Fitting a nanobody to a ChrR-like cupin

How does a binder grip a surface that mixes negative charge with greasy side chains? This site on a ChrR-like cupin domain-containing protein has acidic, aromatic and aliphatic residues spread across strands and loops. Covering the nonpolar parts is generally favorable, but burying a carboxylate without a partner is costly.

The target sequence: MAKLYRLVSFLTLVAPTAGAEHGGMSETLEGPETPGYTWSELATAPSRALFPGIRLRPLWVGDNGASAQVVEIDPGACWEGIDVHEPGPEEVYVVSGTFNDGARDYPAGTFIHAPAGSWHVPQSRTGCVLFVFYPEG

The starting nanobody: QVQLVESGGGLVQPGGRLRLSCAASGFTFSSYAAQWYRQSPGTERELVAAISSGGKTLDYGDSVKGRFTISRDNAKTTVYLEMNSLKPEDTATYYCSAQRNKLAYWGRGTQVTVSS

The predicted pose of the binder on its target:
């Protein structure tokens, strides 16, 4: 057992750290290089006001027009008009607080699929943060 | 450059009718929902009517239901509001909007005044 562990550890070659080699998994794991990865941090994402108390923070736009963003709704804020989902569906995840679509409340941890052509009136009595994804633009 | 230009507003007597048009240019109008809103001084802007990109009526404001009709012609890149049985409370600036997802373009508005 001990001899096998040492052989496996050395075969997994990682940084030449003064490292910690007992039992196979090193203290350092390397993954592949991440070509083509992009990322955004919400704290530094630019903010666009949509309505009083409602902001949109873009996170990512893909080559086919798909996009991801965060929508922040302050307590008591309500969309001024309707929010129509076009051209495609809208995928929503309630990150925090309670989201209301004009018909019902959705607590944090809720996923909502809104079909293309549907509409709602985003609002929140408590305030909420939504992750919003448009898979088809 | 993106433009939405409203027309057809004016002064009309109670019980009269008007047809508003909103001409769109500079973007693919046929992939956008379209809406009419209105606002009087000292009030919040309110939804009047909404229509899907494919021409399906989505909603009317309660105060205009049965009197107003929204329609669109994607070949002419235009959305319309047929306004019948006009009342003094319909007096407002009427705005056209084109919406794709959470982002919208807005026109500058056209004035409708319903007065004797």
């Amino acid at each position: 057992m001990a001899k096998l562990y040492r052989l496996v550890s050395f075969l997994t070659l990682v940084a030449p750290t003064a490292g910690a080699e007992h039992g196979g998994m090193s203290e350092t794991l390397e993954g592949p290089e991440t070509p083509g990865y992009t990322w955004s941090e919400l704290a530094t994402a630019p903010s666009r006001a949509l309505f009083p108390g409602i902001r949109l923070r873009p996170l990512w736009v893909g080559d086919n027009g798909a996009s991801a963003q965060v929508v922040e709704i302050d307590p008591g804020a309500c969309w001024e008009g309707i929010d129509v989902h076009e051209p495609g569906p809208e995928e929503v995840y309630v990150v925090s607080g309670t989201f209301n679509d004009g018909a019902r409340d959705y607590p944090a941890g809720t996923f909502i699929h809104a079909p293309a052509g549907s509409w709602h009136v985003p609002q929140s009595r408590t305030g909420c943060v939504l992750f919003v994804f448009y898979p088809e633009g | 450059q993106v433009q939405l230009v409203e027309s057809g507003g004016g002064l009309v007597q109670p019980g009269g009718r008007l047809r508003l048009s909103c001409a769109a240019s500079g973007f693919t109008f046929s992939s956008y929902a379209a809406q009419w809103y209105r606002q009087s001084p000292g009030t919040e802007r309110e939804l009047v009517a909404a229509i899907s990109s494919g021409g399906k009526t989505l909603d009317y404001g309660d105060s205009v239901k049965g009197r107003f009709t929204i329609s669109r012609d994607n070949a002419k890149t235009t959305v319309y509001l047929e306004m019948n049985s006009l009342k003094p409370e319909d007096t407002a600036t009427y705005y056209c909007s084109a919406q794709r997802n959470k982002l919208a373009y807005w026109g500058r508005g056209t004035q409708v005044t319903v007065s004797s």

Every structure and change in binding here is a computational prediction, not an observation. Numbering runs sequentially along each chain, without an antibody scheme. Edited residues belong to the binder, and the residues they touch belong to the target. Each trial builds on the current lead, initially the starting nanobody, and is compared with it.

Q: Ala104 in CDR3 has no steady contact with the target. How would binding shift with A104L?

A: It would probably strengthen, and the edit is kept. Leu104 reaches Phe51 and Trp79, likely covering aromatic surface that alanine is too short for. Nearby, the binder's Lys102 trades the target's Val71 and Val132 for Leu56 and Tyr134.

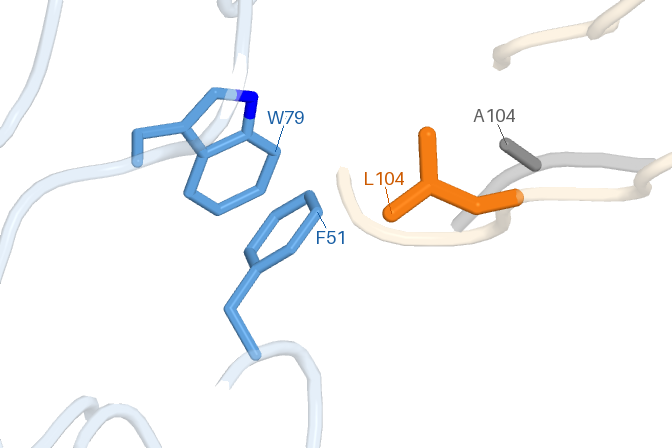
A104L beside the target's Phe51 and Trp79, with the old side chain gray, the new one orange and target residues blue. The close-ups each come from a single predicted structure, whose polar contacts are dashed; a bond that most other predictions lack is treated as absent in the text.

Q: Ala34 in CDR1 and Lys56 in CDR2 make no lasting contact, while Ser52 grazes Glu86. Asn101 in CDR3 meets Tyr134 and hydrogen-bonds to the backbones of Glu86 and Gly137. Is A34V+S52G+K56R+N101Y an improvement?

A: Yes, a predicted improvement, and all four edits carry forward. Tyr101 keeps those contacts, spreads along Glu86, Pro87, Gly88 and Gly137, and adds a hydrogen bond to the Gly88 backbone. Arg56 bonds to the Gly117 backbone, while Val34 and Gly52 add no contacts. A broad ring plausibly suits this proline and glycine surface, though the edits share the credit.

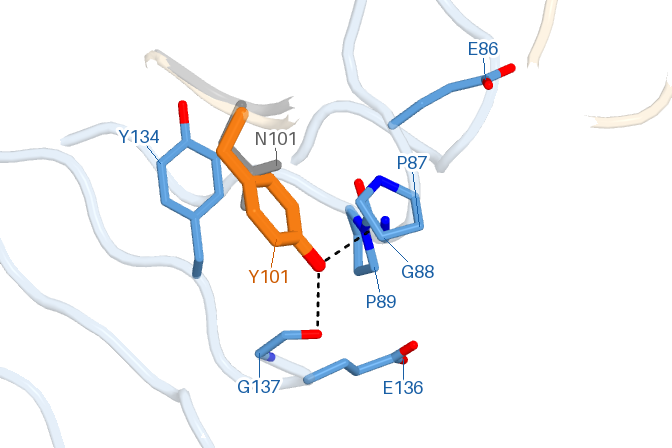
N101Y with the target's Glu86, Pro87, Gly88, Tyr134 and Gly137.

Q: Gly52 and Gly54 in CDR2 skim Glu86, Tyr101 lies along the Glu86 loop, and Leu103 in CDR3 brushes Arg48. Does G52N+G54R+Y101N+L103I improve affinity?

A: No, predicted affinity drops. Asn101 gives up the ring's extra contacts, Asn52 only skims Glu86, and Arg54 and Ile103 find no steady partner. The binder's Arg56 also loses its hydrogen bond. Removing the tyrosine is a reasonable suspect, but it is not isolated here.

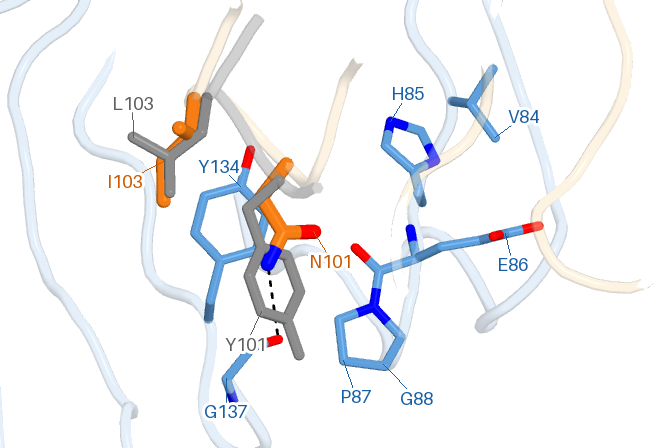
Y101N+L103I with target residues including Glu86, Pro87, Gly88 and Tyr134.

Q: Ser31 in CDR1 now rests against Pro87. Does S31F make the binder bind better?

A: No, it is predicted to bind far worse, with no reliable placement on the target. Aromatic rings often stack well on proline, but this position may lack room for such a rigid group.

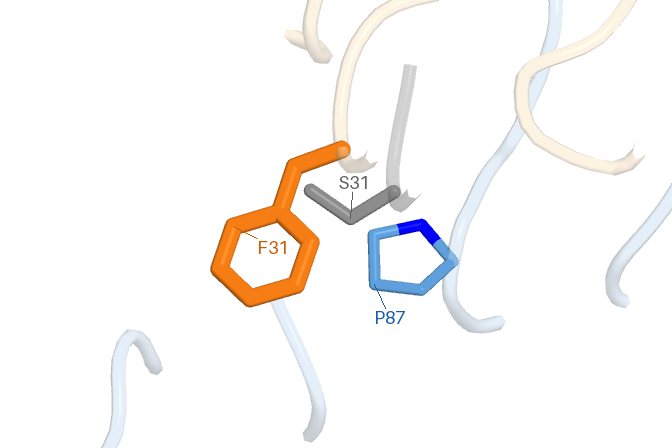
S31F near the target's Pro87.

Q: Gly54 makes only glancing contact with Glu86. What would G54R do on its own?

A: Binding would probably strengthen, so Arg54 joins the current lead. It merely brushes Glu86 and Pro87, which does not explain the gain. The same edit was part of an earlier losing set, so a group's result can hide a useful member.

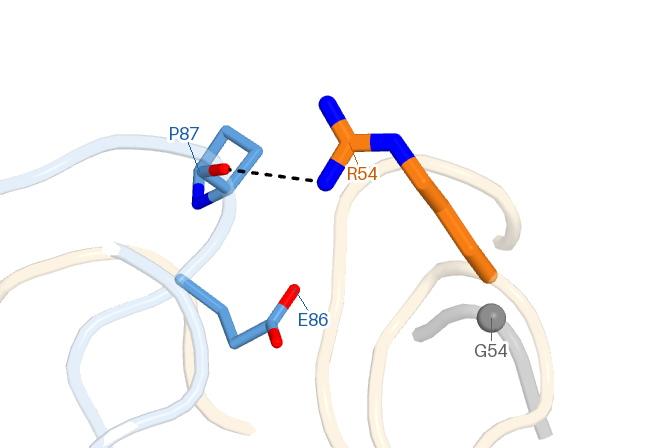
G54R near the target's Glu86 and Pro87.

Q: Ser31 grazes Glu86 and Pro87, Leu58 in CDR2 sits against Val84, and Leu104 covers Phe51 and Trp79. Is S31P+L58M+L104I a step forward?

A: No, the prediction is a large step backward, with no trustworthy pose. Proline restricts the backbone and the other edits reshape hydrophobic contacts, so any of them could be responsible.

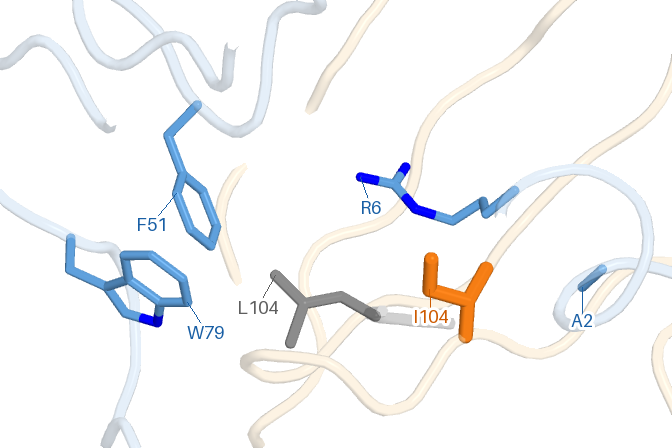
L104I with target residues including Phe51 and Trp79.

Q: Gln99 in CDR3 hydrogen-bonds to Asp83 and the Val84 backbone, and also leans on Val84. Does Q99M raise affinity?

A: No, computed affinity falls. Met99 touches Trp79, Asp83 and Val84 but loses the hydrogen bonds. Nonpolar contact apparently cannot make up for taking a partner away from these polar groups.

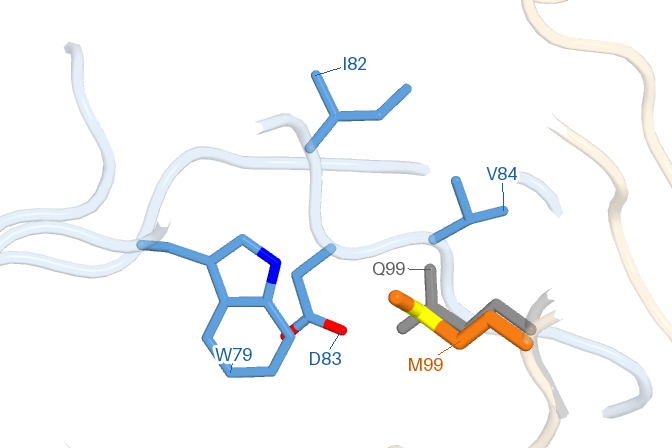
Q99M among the target's Trp79, Ile82, Asp83 and Val84.

Q: Ser31 lightly touches Glu86 and Pro87, Gly52 skims Glu86, and Arg100 in CDR3 lies against Pro87. Does S31T+G52D+R100V help?

A: No, modelled binding is far worse, and the pose shifts. Thr31 changes little, Val100 loses Pro87, and Asp52 puts a negative charge close to Glu86. Repulsion probably contributes, although its effect cannot be separated from the other edits.

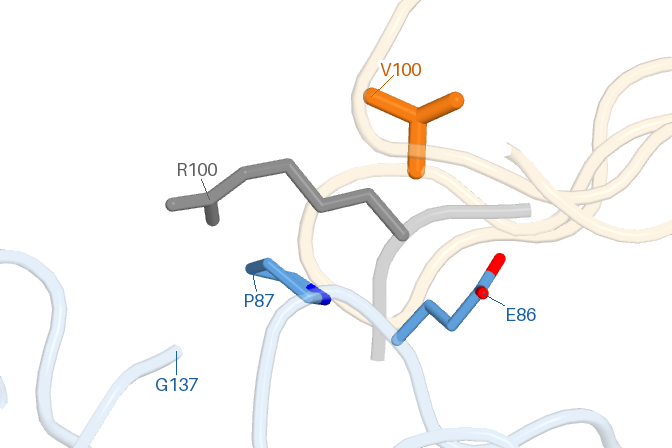
R100V near the target's Glu86, Pro87 and Gly137.

Q: Arg54 sits at the fringe of Glu86 and Pro87. How would binding respond to R54M?

A: It would probably not shift, and the current lead stays. Met54 has no steady contact, and the binder's Arg56 loses its bond to Gly117. Since a neutral residue does about as well, positive charge seems an unlikely explanation for arginine's advantage over glycine.

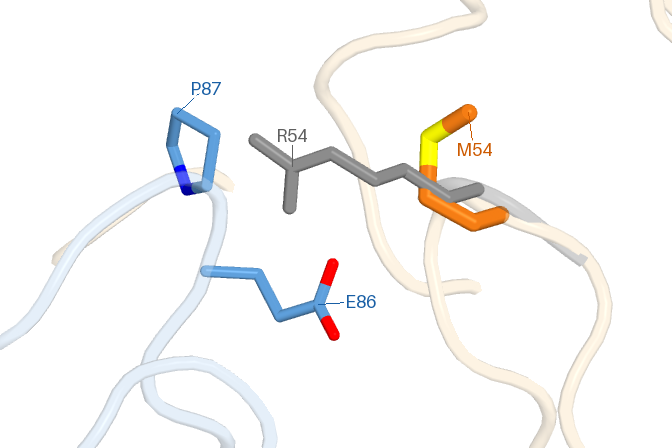
R54M near the target's Glu86 and Pro87.

Q: Gln99 links Asp83 with the Val84 backbone. Is Q99S an improvement?

A: No, it is a predicted step backward. Ser99 only grazes Val84 and Glu86. Polarity alone seems insufficient, as serine is probably too short to make glutamine's hydrogen bonds.

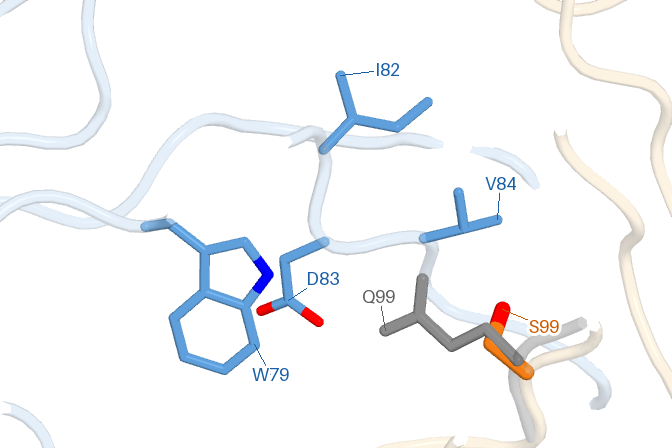
Q99S with the target's Trp79, Ile82, Asp83 and Val84.

Q: Tyr101 covers Glu86 through Gly88, along with Tyr134 and Gly137. Does Y101L improve affinity?

A: No, affinity is expected to drop. Leu101 keeps the backbone bond with Glu86 and still meets Tyr134 and Gly137, but loses the broad loop contact and the hydrogen bonds to Gly88 and Gly137. This single edit suggests that tyrosine's mix of flat surface and hydrogen bonding matters.

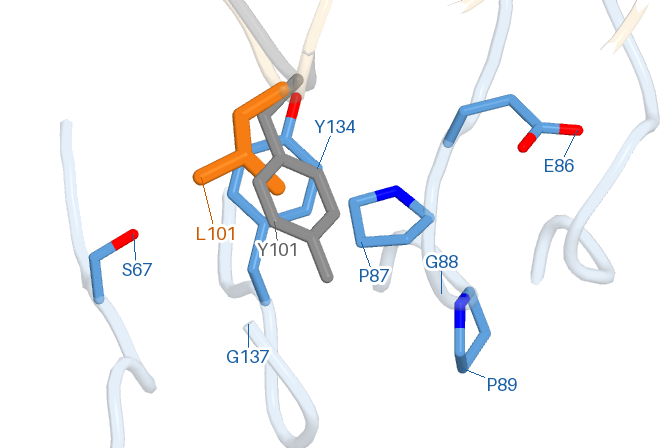
Y101L with target residues including Glu86, Pro87, Gly88, Tyr134 and Gly137.

Q: In CDR1, Ser31 brushes Glu86 and Pro87, and Tyr32 has no steady contact. Asp59 in CDR2 rests on Trp119. Does S31R+Y32F+D59A bind better?

A: Yes, predicted binding goes up, and all three edits are kept. Arg31 lies against Pro87 and hydrogen-bonds to the Gly137 backbone, perhaps bending to fit where phenylalanine could not. Phe32 stays off the target, Ala59 retains Trp119, and the binder's Leu58 gains a backbone hydrogen bond to that tryptophan. Shedding an acid near an acidic site may also help, but no edit is isolated.

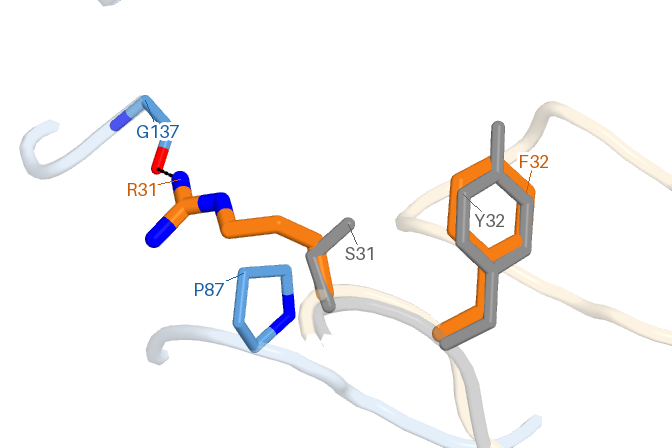
S31R+Y32F near the target's Pro87 and Gly137.

Q: Gln99 both touches and hydrogen-bonds to Asp83 and Val84. How would binding change with Q99L?

A: It would likely weaken sharply, and no convincing pose emerges. Leucine's side chain cannot hydrogen-bond, and its branching may fit less easily than methionine's flexible chain.

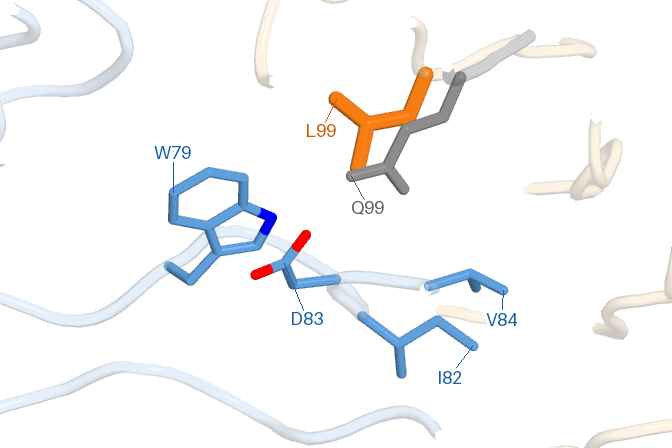
Q99L with the target's Trp79, Ile82, Asp83 and Val84.

Q: In CDR2, Ser53 hydrogen-bonds to Glu86 through backbone and side chain, and Arg54 now bonds to the Pro87 backbone. Gln99 holds Asp83 and Val84. Is S53P+R54Y+Q99F an improvement?

A: No, it is a large predicted setback, without a dependable pose. Proline has no backbone NH to donate and phenylalanine has no amide, so several polar links are probably lost together. The blame cannot be assigned to one edit.

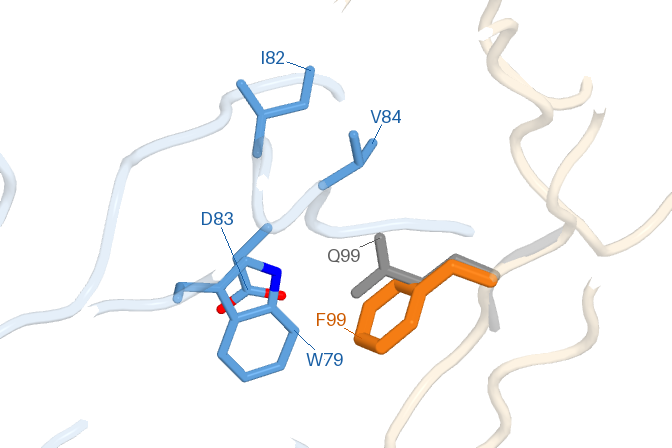
Q99F, with the variant laid onto the earlier design's pose, beside the target's Trp79, Ile82, Asp83 and Val84.

Q: Ser53 is hydrogen-bonded to Glu86. Does S53H alone increase affinity?

A: No, predicted affinity is steady, and serine stays. His53 preserves the hydrogen bonds and adds contact with Glu86 and Pro87. The bonding seems to matter more here than extra surface.

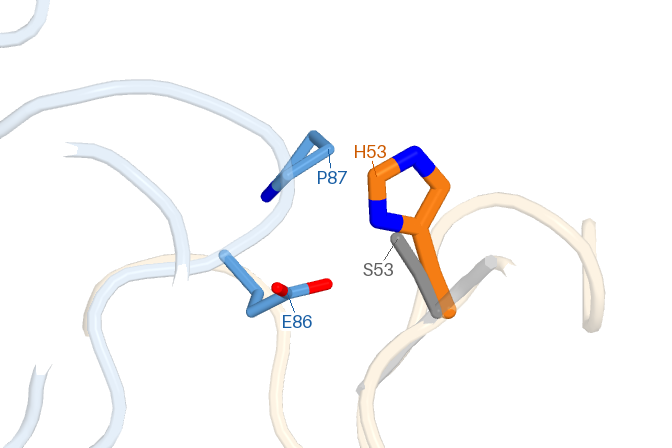
S53H beside the target's Glu86 and Pro87.

Q: Leu58 nestles against Val84 and Gly117, with its backbone bonded to Trp119. Does L58M alone improve binding?

A: No, it binds worse in the model. Met58 makes no steady contact, and the binder's Ala59 loses Trp119 too. Leucine's branched shape may be what seats this stretch of CDR2.

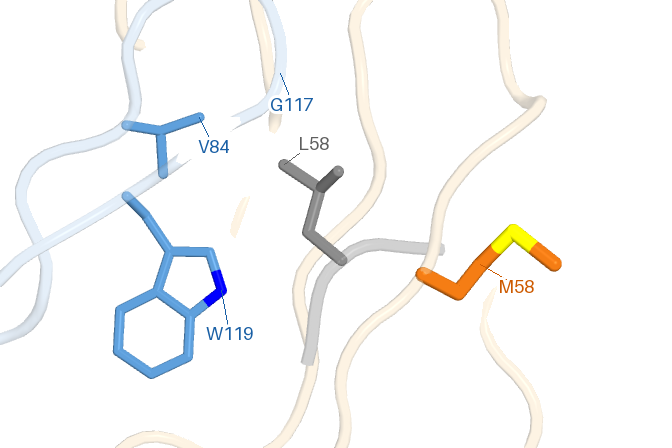
L58M with the target's Val84, Gly117 and Trp119.

Q: Arg31 meets Pro87 and Gly137, Gln35 in CDR1 touches Val84, and Gln99 bonds to Asp83 and Val84. Lys102 in CDR3 lies among Leu50, Leu56, Trp79 and Tyr134, forming salt bridges with Asp83 and Glu90. What would R31Y+Q35F+Q99N+K102F do?

A: Binding would likely weaken greatly, and the model finds no credible pose. Phe102 cannot form salt bridges, Asn99 has less reach, and new rings at 31 and 35 may crowd the interface. Their separate effects are unknown.

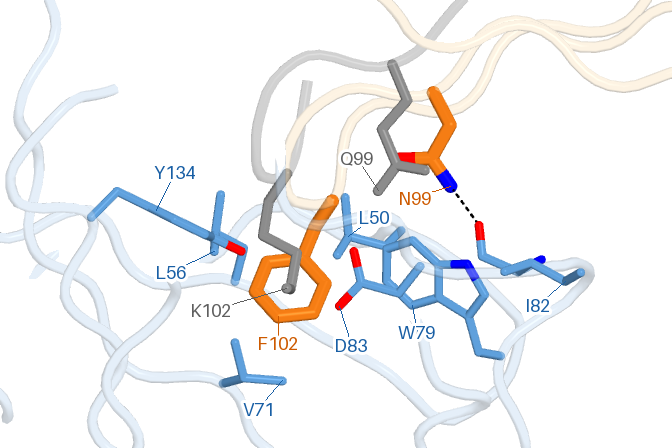
K102F+Q99N with target residues including Leu50, Leu56, Trp79, Asp83 and Tyr134.

The best design overall carries S31R+Y32F+A34V+S52G+G54R+K56R+D59A+N101Y+A104L. It is predicted to bind far better than the start, with a confidently modelled interface.

Its sequence: QVQLVESGGGLVQPGGRLRLSCAASGFTFSRFAVQWYRQSPGTERELVAAIGSRGRTLAYGDSVKGRFTISRDNAKTTVYLEMNSLKPEDTATYYCSAQRYKLLYWGRGTQVTVSS

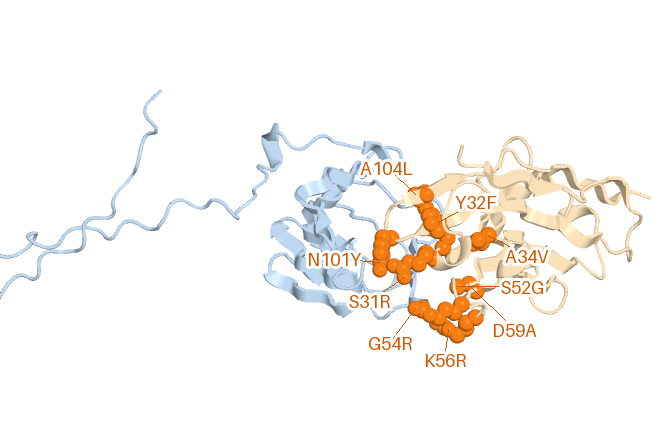
The final complex, with the target pale blue, the binder pale orange and side chains that differ from the start as orange spheres.

So what does this target want? The predictions favor a binder that follows its Gly81 to Gly88 stretch and gives the acids there partners. In CDR3, that means glutamine at 99 for Asp83 and the Val84 backbone, tyrosine at 101 along Glu86 to Gly88, and leucine at 104 against Trp79. The binder's Lys102 pairs with Asp83 and Glu90, though it is never edited alone.

Elsewhere, the predictions favor leucine at 58 against Val84 and a hydrogen-bond donor, serine or histidine, at 53 for Glu86. Position 54 accepts arginine or methionine. Arginines at 31 and 56 reach the target's backbone, but arrive only in combined edits, while the unedited framework residues Tyr37 and Leu47 hold Ile82.

The predictions disfavor nonpolar or short side chains at 99, phenylalanine at 31, methionine at 58, leucine at 101 and, less certainly, an acid at 52 beside the target's Glu86.